The target is a bacterial succinyl-CoA--3-ketoacid-CoA transferase, an enzyme that moves coenzyme A between acids; the sequence here may be just one domain. The site spans helices, a strand and loops, and mixes hydrophobic side chains with polar and charged groups.

Target sequence: MPAKFMTAKEAIALIPNGASMMVGGFGLSGQPMTLIDALLESDVCDLTVISNNVGQQGQGLGKLLLKDRLRKAIGTYFTSNPDVLRYQREGKLEVQLLPQGTFSEAIRLGGSGIAAFYTPTGAGTLLAEGKETKLFDGREYVLERSLRADIALIKAYKADRYGNLIYYKTARNFNPLMAMAADLTIAEVDEVVEIGELDPEKIVTPHLFVDVVVCREVSV

Starting minibinder, 65 residues: DDFTDEIEIFVIPNPMAPYGMNLPPDIEMIDVFVFRKNKNGKWILEYSLPMKEEDFEDYEEEVTA

Backbone model:
């Protein structure tokens, strides 16, 4: 019921080779760097990453890419990291592009148990190739599948001892959606507080959706 | 790389600006996706990022030149 508190190393040990893994962040903002660094220290490989972008070149998820840990990336803003297209062209990474609104909605609906949705985005374009279409009120819509993952690695600001989460400004981004859309959700937080210390009106992710909490170590 | 001159550019309203980025309402972003066809007839992703609307015209001229 309450989230389990672990070290980053212990949490990463729960991730099998070949896992599908949602990772929060917009650029590097709200990306769980402590968990990613722990993954780099492990041998975990053949990952399918589901994220807005693959970090930046040589940073965050970009480090995992350069260490050949990723088999596939599903996301949207891939060219923020020039290594992504290079790896794709070299046959080292499979890339699946979704428009960002489609990507975010697919995650949200995956977390709600909804299998698919129609959207007008991409209709009549390359983005709709191989997808079912349907007319609604005379307008063409594309059928998109929702997204779930084995693992979610998210970044939040604070957790209480149950694992309720609050976020910090724009670092929130995809993290709450992804927290709901995985079989095992691991949250990295900057601070852990006692039960009752979080403003209940600010709790964005109830502890029910959080399996593991890792507190970021602060160097002095 | 063996690419042809065939290019497809898609401009899509950026849905995250009002929800996720907490940006001022006067900042206008568009998502730009660019594919270029290779010699085997397959469309390959070349660009997928947001940009300001004011920057798009120059970018489009560069990639279609």
């Amino acid at each position: 019921m309450p989230a389990k508190f672990m070290t980053a190393k212990e949490a990463i040990a729960l991730i099998p080779n070949g896992a599908s893994m949602m990772v929060g962040g917009f650029g590097l903002s709200g990306q769980p760097m402590t968990l990613i660094d722990a993954l780099l220290e492990s041998d975990v490989c053949d990952l399918t990453v589901i994220s807005n972008n693959v970090g930046q070149q040589g940073q965050g998820l970009g480090k995992l890419l350069l260490k050949d840990r990723l088999r596939k990336a599903i996301g949207t803003y891939f060219t923020s990291n020039p290594d992504v297209l290079r790896y794709q062209r070299e046959g080292k990474l499979e890339v699946q592009l979704l428009p960002q609104g489609t990507f975010s909605e697919a995650i949200r609906l995956g977390g709600s148990g909804i299998a698919a949705f129609y959207t007008p985005t991409g209709a009549g374009t390359l983005l709709a190739e191989g997808k079912e279409t349907k007319l609604f009120d005379g307008r063409e819509y594309v059928l998109e599948r929702s997204l779930r993952a084995d693992i979610a690695l998210i970044k939040a600001y604070k957790a209480d001892r149950y694992g309720n989460l609050i976020y910090y400004k724009t670092a929130r981004n995809f993290n709450p959606l992804m927290a709901m859309a995985a079989d095992l959700t691991i949250a990295e937080v900057d601070e852990v507080v006692e039960i009752g210390e979080l403003d209940p009106e600010k709790i964005v992710t109830p502890h029910l959706f959080v399996d593991v909490v890792v507190c970021r170590e602060v160097s002095v | 790389d063996d690419f042809t001159d065939e290019i497809e550019i898609f401009v899509i309203p950026n849905p995250m600006a009002p929800y996720g980025m907490n940006l001022p309402p006067d900042i206008e972003m568009i998502d730009v996706f660019v594919f270029r066809k290779n010699k085997n007839g397959k469309w390959i992703l070349e660009y997928s990022l947001p940009m300001k609307e004011e920057d798009f015209e120059d970018y489009e001229e560069e990639v279609t030149a």

Structures and effects alike are computed rather than measured, each effect reflecting how a structure prediction model rates the interface. The starting binder is the first working design.

With p.Glu46Asp + p.Leu49Ile, computed binding goes down sharply. Both positions lie in the binder's third strand, where Leu49 rests against target Tyr77, Thr79 and Ser80, while Glu46 only grazes the target. The altered binder cannot be placed reliably, so no new contacts explain the loss.

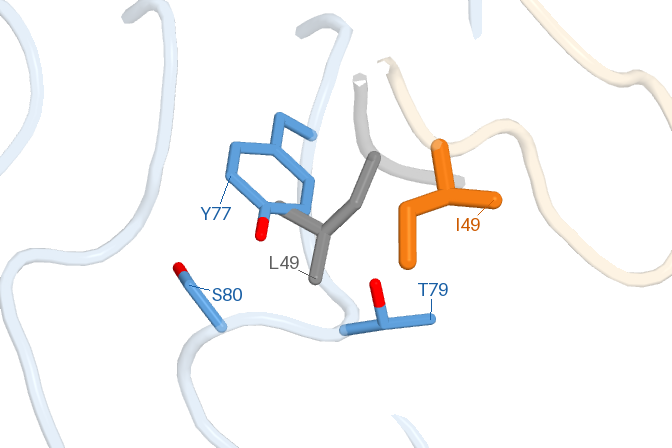
The p.Leu49Ile substitution beside target Tyr77, Thr79 and Ser80, with the old side chain gray, the new one orange and target residues blue. In every panel, a dashed line is a polar contact in that particular model; the text goes by what most predictions agree on, which may be fewer bonds.

The substitution p.Ser48Met sends computed binding far down. Binder Ser48, also in the third strand, hydrogen-bonds to the backbone of target Thr76 and Phe78, and its own backbone pairs with Phe78. The methionine design yields no dependable complex. A long side chain with no hydroxyl probably fits poorly where the chains run so close.

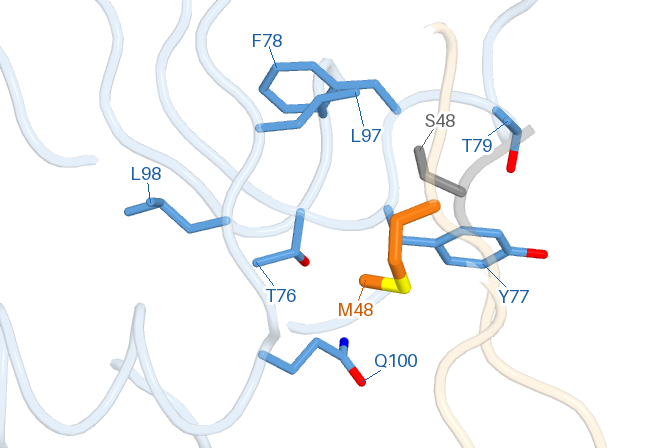
Binder p.Ser48Met near target Thr76, Phe78 and Thr79.

Computed binding goes up with p.Phe10Ile, which enters the working design. In the binder's first strand, phenylalanine lies against target Thr125 and Leu126, whereas isoleucine meets Thr125 and Leu127. Binder Phe33 also reaches target Leu127, and binder Asn14 gains a hydrogen bond to target Gln100. The smaller hydrophobic side chain may let the sheet settle better.

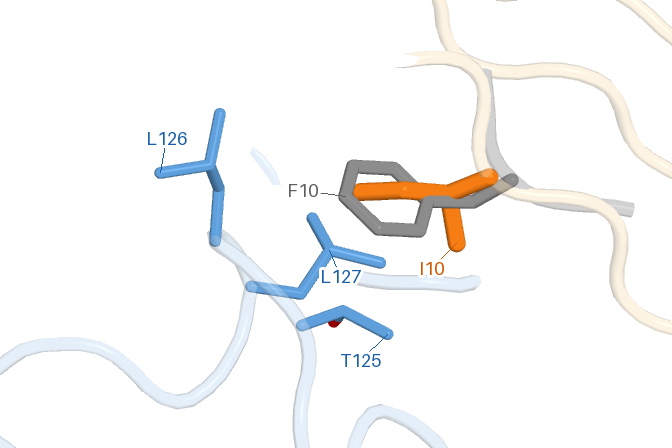
Binder p.Phe10Ile with target Thr125, Leu126 and Leu127.

Next comes p.Gly20Met + p.Asn22Gly, and computed binding goes up; both are carried forward. Gly20, in the binder's helix, hardly reaches target Phe26, but methionine nestles against target Phe26, Asn173 and Phe174. Binder loop position 22 gives up most of its contact with target Thr170. Flexible methionine suits aromatic surfaces and plausibly supplies the gain, though neither substitution is tested alone.

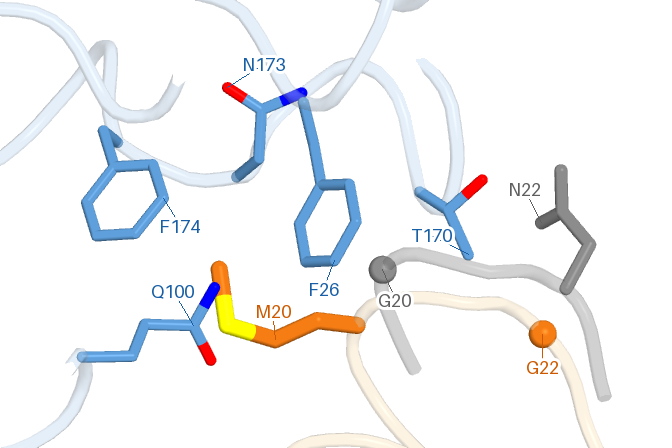
Binder p.Gly20Met + p.Asn22Gly with target Phe26, Thr170, Asn173 and Phe174.

For p.Phe3Tyr + p.Asp31Phe, computed binding goes down steeply. Binder loop position 3 skims target Arg89 either way. Asp31, in the binder's second strand, hydrogen-bonds to target Tyr77 and the backbone of Gln100. Phenylalanine touches both but cannot make those bonds, and binder Asn14 loses its own bond to Tyr77. This disrupted polar network is the likelier cause.

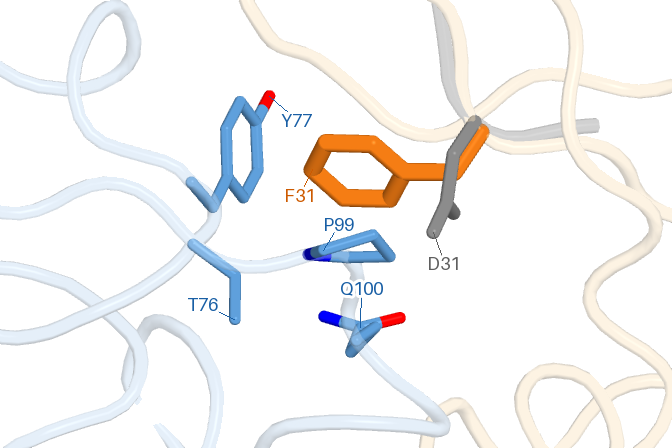
Binder p.Asp31Phe beside target Thr76, Tyr77 and Gln100.

The design with p.Ile12Met + p.Phe33Leu takes computed binding far down. In the binder's first and second strands, Ile12 contacts target Pro99 and Thr121, and Phe33 covers target Leu97, Pro99 and Leu127. No trustworthy arrangement emerges afterward. Both replacements are hydrophobic, suggesting that shape matters at one position or both.

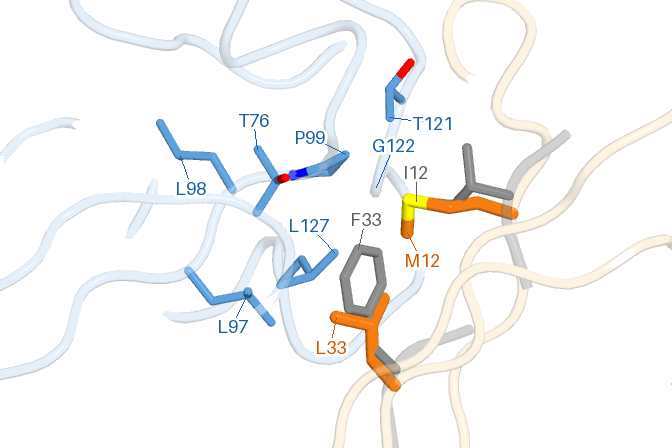
Binder p.Ile12Met + p.Phe33Leu among target Leu97, Pro99, Thr121 and Leu127.

With p.Phe35Thr, computed binding goes down by a wide margin. Phe35, in the binder's second strand, spans target Leu97, Leu126 and Leu127; threonine reaches only Leu126. Binder Leu45 also loses its hold on target Leu85 and Leu97. A small, polar side chain apparently cannot cover this leucine patch.

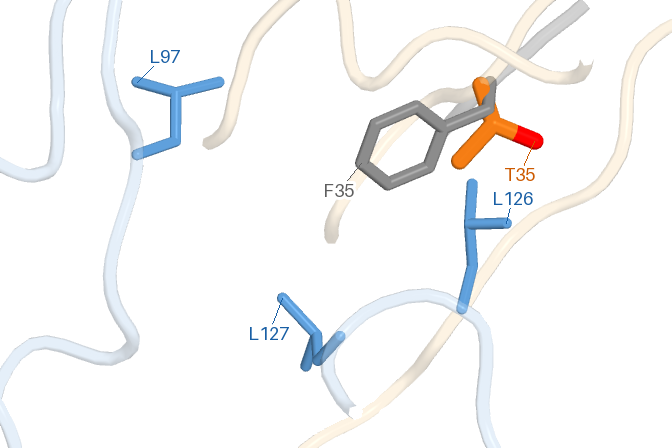
Binder p.Phe35Thr with target Leu97, Leu126 and Leu127.

Computed binding holds about steady with p.Pro24Asp + p.Glu46Val, and neither is kept. Binder loop position 24 makes no lasting target contact in either form, and position 46 stays at the fringe, near target Thr79 and Leu85. Such loose involvement may explain why changes of charge are tolerated.

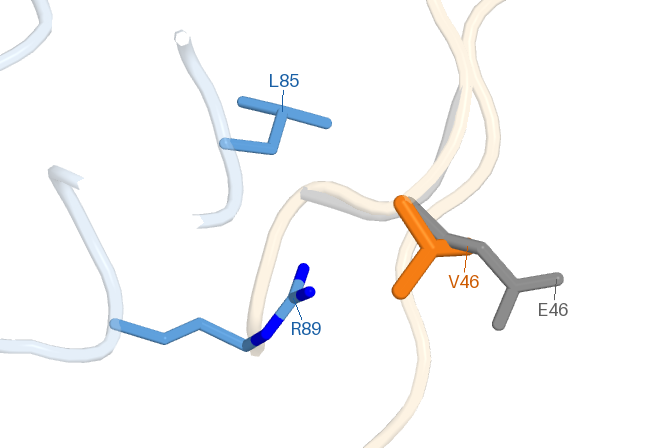
Binder p.Glu46Val near target Leu85 and Arg89.

Under p.Gly22Asn + p.Asp31Thr, computed binding goes down sharply. Neither new residue stays in contact with the target. The hydrogen bonds of binder Asp31 vanish, as do those from binder Asn14 to target Tyr77 and Gln100. The polar network again seems important, although restoring asparagine at binder position 22 may contribute.

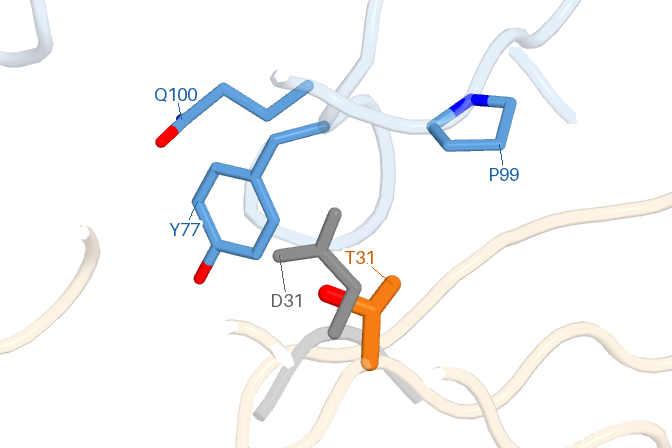
Binder p.Asp31Thr with target Tyr77, Pro99 and Gln100.

The pair p.Tyr19Glu + p.Tyr47Ala moves computed binding up and joins the working design. In the binder's helix, Tyr19 merely brushes target Thr170, whereas glutamate forms a salt bridge with the positively charged target Arg172. Nearby, binder Met16 gains contact with target Ser104. In the binder's third strand, position 47 remains peripheral and Leu49 comes away from target Thr79 and Ser80. The charge pairing is a reasonable explanation, but the alanine may help too.

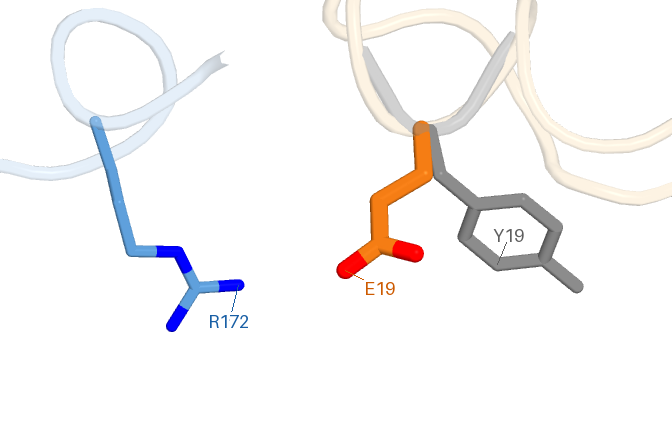
Binder p.Tyr19Glu with target Arg172.

With p.Ile44Glu + p.Ser48Thr, computed binding goes down. Position 44, in the binder's third strand, turns a glancing contact with target Arg89 into a salt bridge. Binder Thr48 still hydrogen-bonds to the target backbone and adds contact with target Leu97, but the backbone-to-backbone pairing with target Phe78 and Thr79 is lost. Threonine's extra methyl group may disturb that fit more than the salt bridge can repay.

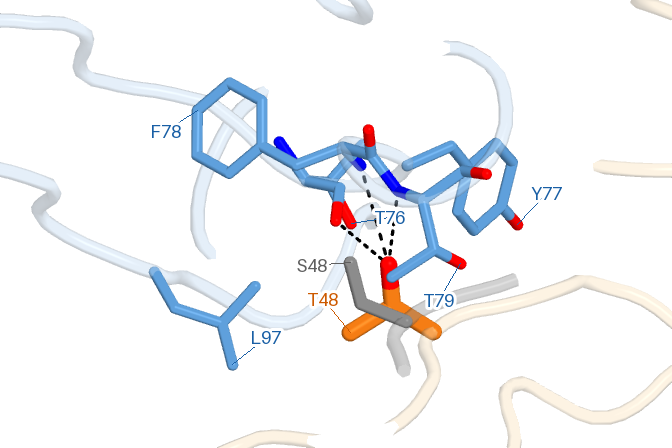
Binder p.Ser48Thr beside target Thr76, Phe78, Thr79 and Leu97.

Computed binding goes far down with p.Leu45Gln + p.Ser48Phe. In the binder's third strand, Gln45 keeps leucine's contact with target Leu97 but not Leu85. Binder Phe48 leans on target Thr76, Tyr77 and Leu97 at the cost of most of serine's hydrogen bonding, and binder Glu19 loses its salt bridge. Bulk at position 48 again looks unfavorable, though polarity at 45 could share the blame.

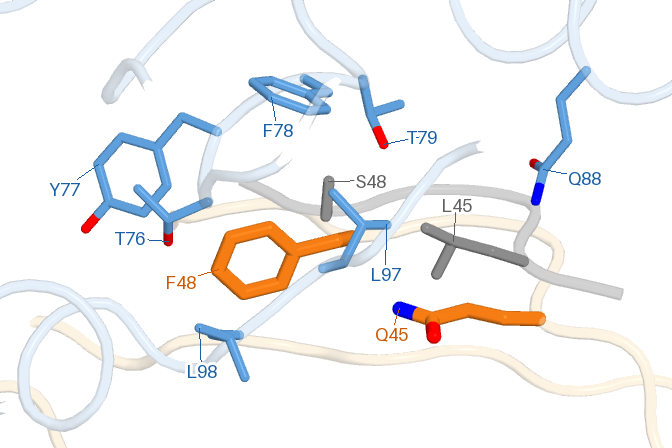
Binder p.Leu45Gln + p.Ser48Phe with target Thr76, Tyr77, Thr79 and Leu97.

For p.Ile10Lys + p.Phe33His, computed binding goes down heavily. In the working design, Ile10 touches target Thr125, Leu126 and Leu127; lysine retains only Thr125. Binder His33 keeps the same neighbors as phenylalanine, but binder Phe35 loses target Leu97. Both substitutions bring polar groups into a hydrophobic region, where shedding their water is probably costly.

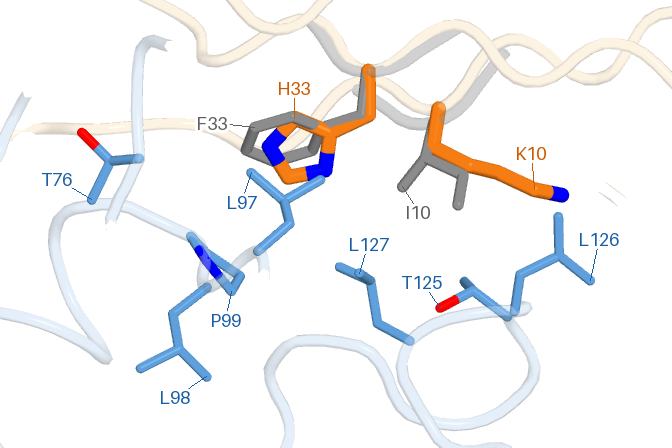
Binder p.Ile10Lys + p.Phe33His among target Leu97, Pro99, Thr125 and Leu127.

The design carrying p.Glu19Asn + p.Phe33Trp sends computed binding steeply down. Neutral Asn19 in the binder forfeits the salt bridge to target Arg172. Binder Trp33 adds contact with target Leu98, yet binder Ile12 and Phe35 lose target Leu127 and Leu97, respectively. The lost charge, crowding by the larger ring, or both could be responsible.

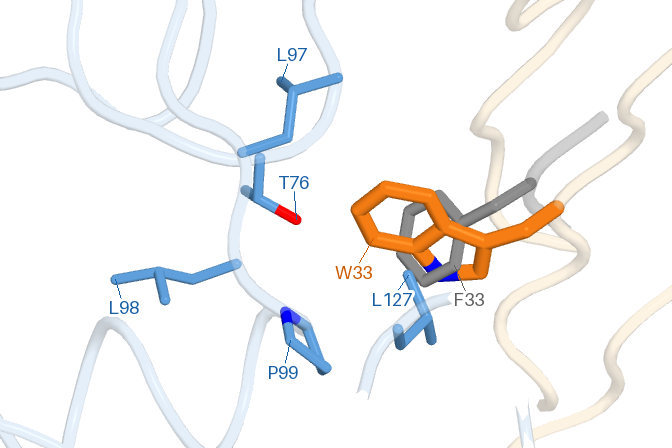
Binder p.Phe33Trp with target Leu97, Leu98, Pro99 and Leu127.

With p.Met20Phe + p.Asp31Leu, computed binding goes down greatly. Binder Phe20 meets the same target residues as methionine. Binder Leu31 sits against target Tyr77 and Pro99 without aspartate's hydrogen bonds, and binder Asn14 no longer bonds to target Gln100. Every replacement of Asp31 accompanies a large loss, which points to its carboxylate, although each comes with another substitution.

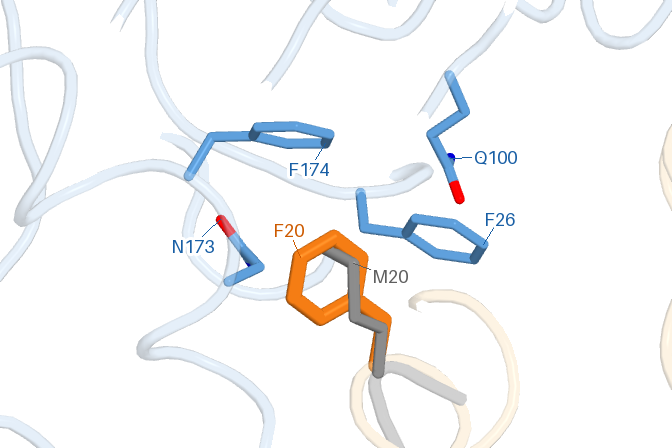
Binder p.Met20Phe beside target Phe26, Asn173 and Phe174.

The best design overall carries p.Phe10Ile + p.Tyr19Glu + p.Gly20Met + p.Asn22Gly + p.Tyr47Ala. Its computed binding is far above that of the start, and its interface is predicted with confidence.

Final sequence: DDFTDEIEIIVIPNPMAPEMMGLPPDIEMIDVFVFRKNKNGKWILEASLPMKEEDFEDYEEEVTA

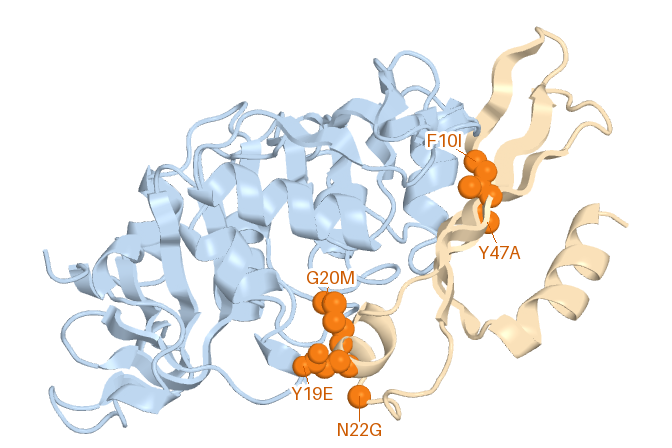
The whole final complex, with the target pale blue, the binder pale orange and side chains that differ from the start as orange spheres.

The predictions favor a binder whose sheet presents well-fitted hydrophobic side chains to target Leu97, Pro99, Leu126 and Leu127: isoleucine at binder positions 10 and 12 and phenylalanine at 33 and 35, supported by Trp43 and Leu45. Beside that patch, they favor binder Asp31 and Asn14 hydrogen-bonding to target Tyr77 and Gln100, and a small serine at binder position 48 against the target backbone. From the binder's helix, they favor glutamate at 19 facing target Arg172 and methionine at 20 against target Phe26 and Phe174.

The evidence is cleanest at binder positions 10, 35 and 48, where substitutions are tested singly; the rest relies on paired changes or modelled contacts. The predictions argue against enlarging the binder's Ser48, replacing Asp31 with an uncharged residue, resizing Phe33, or putting polar side chains on the hydrophobic face of its sheet.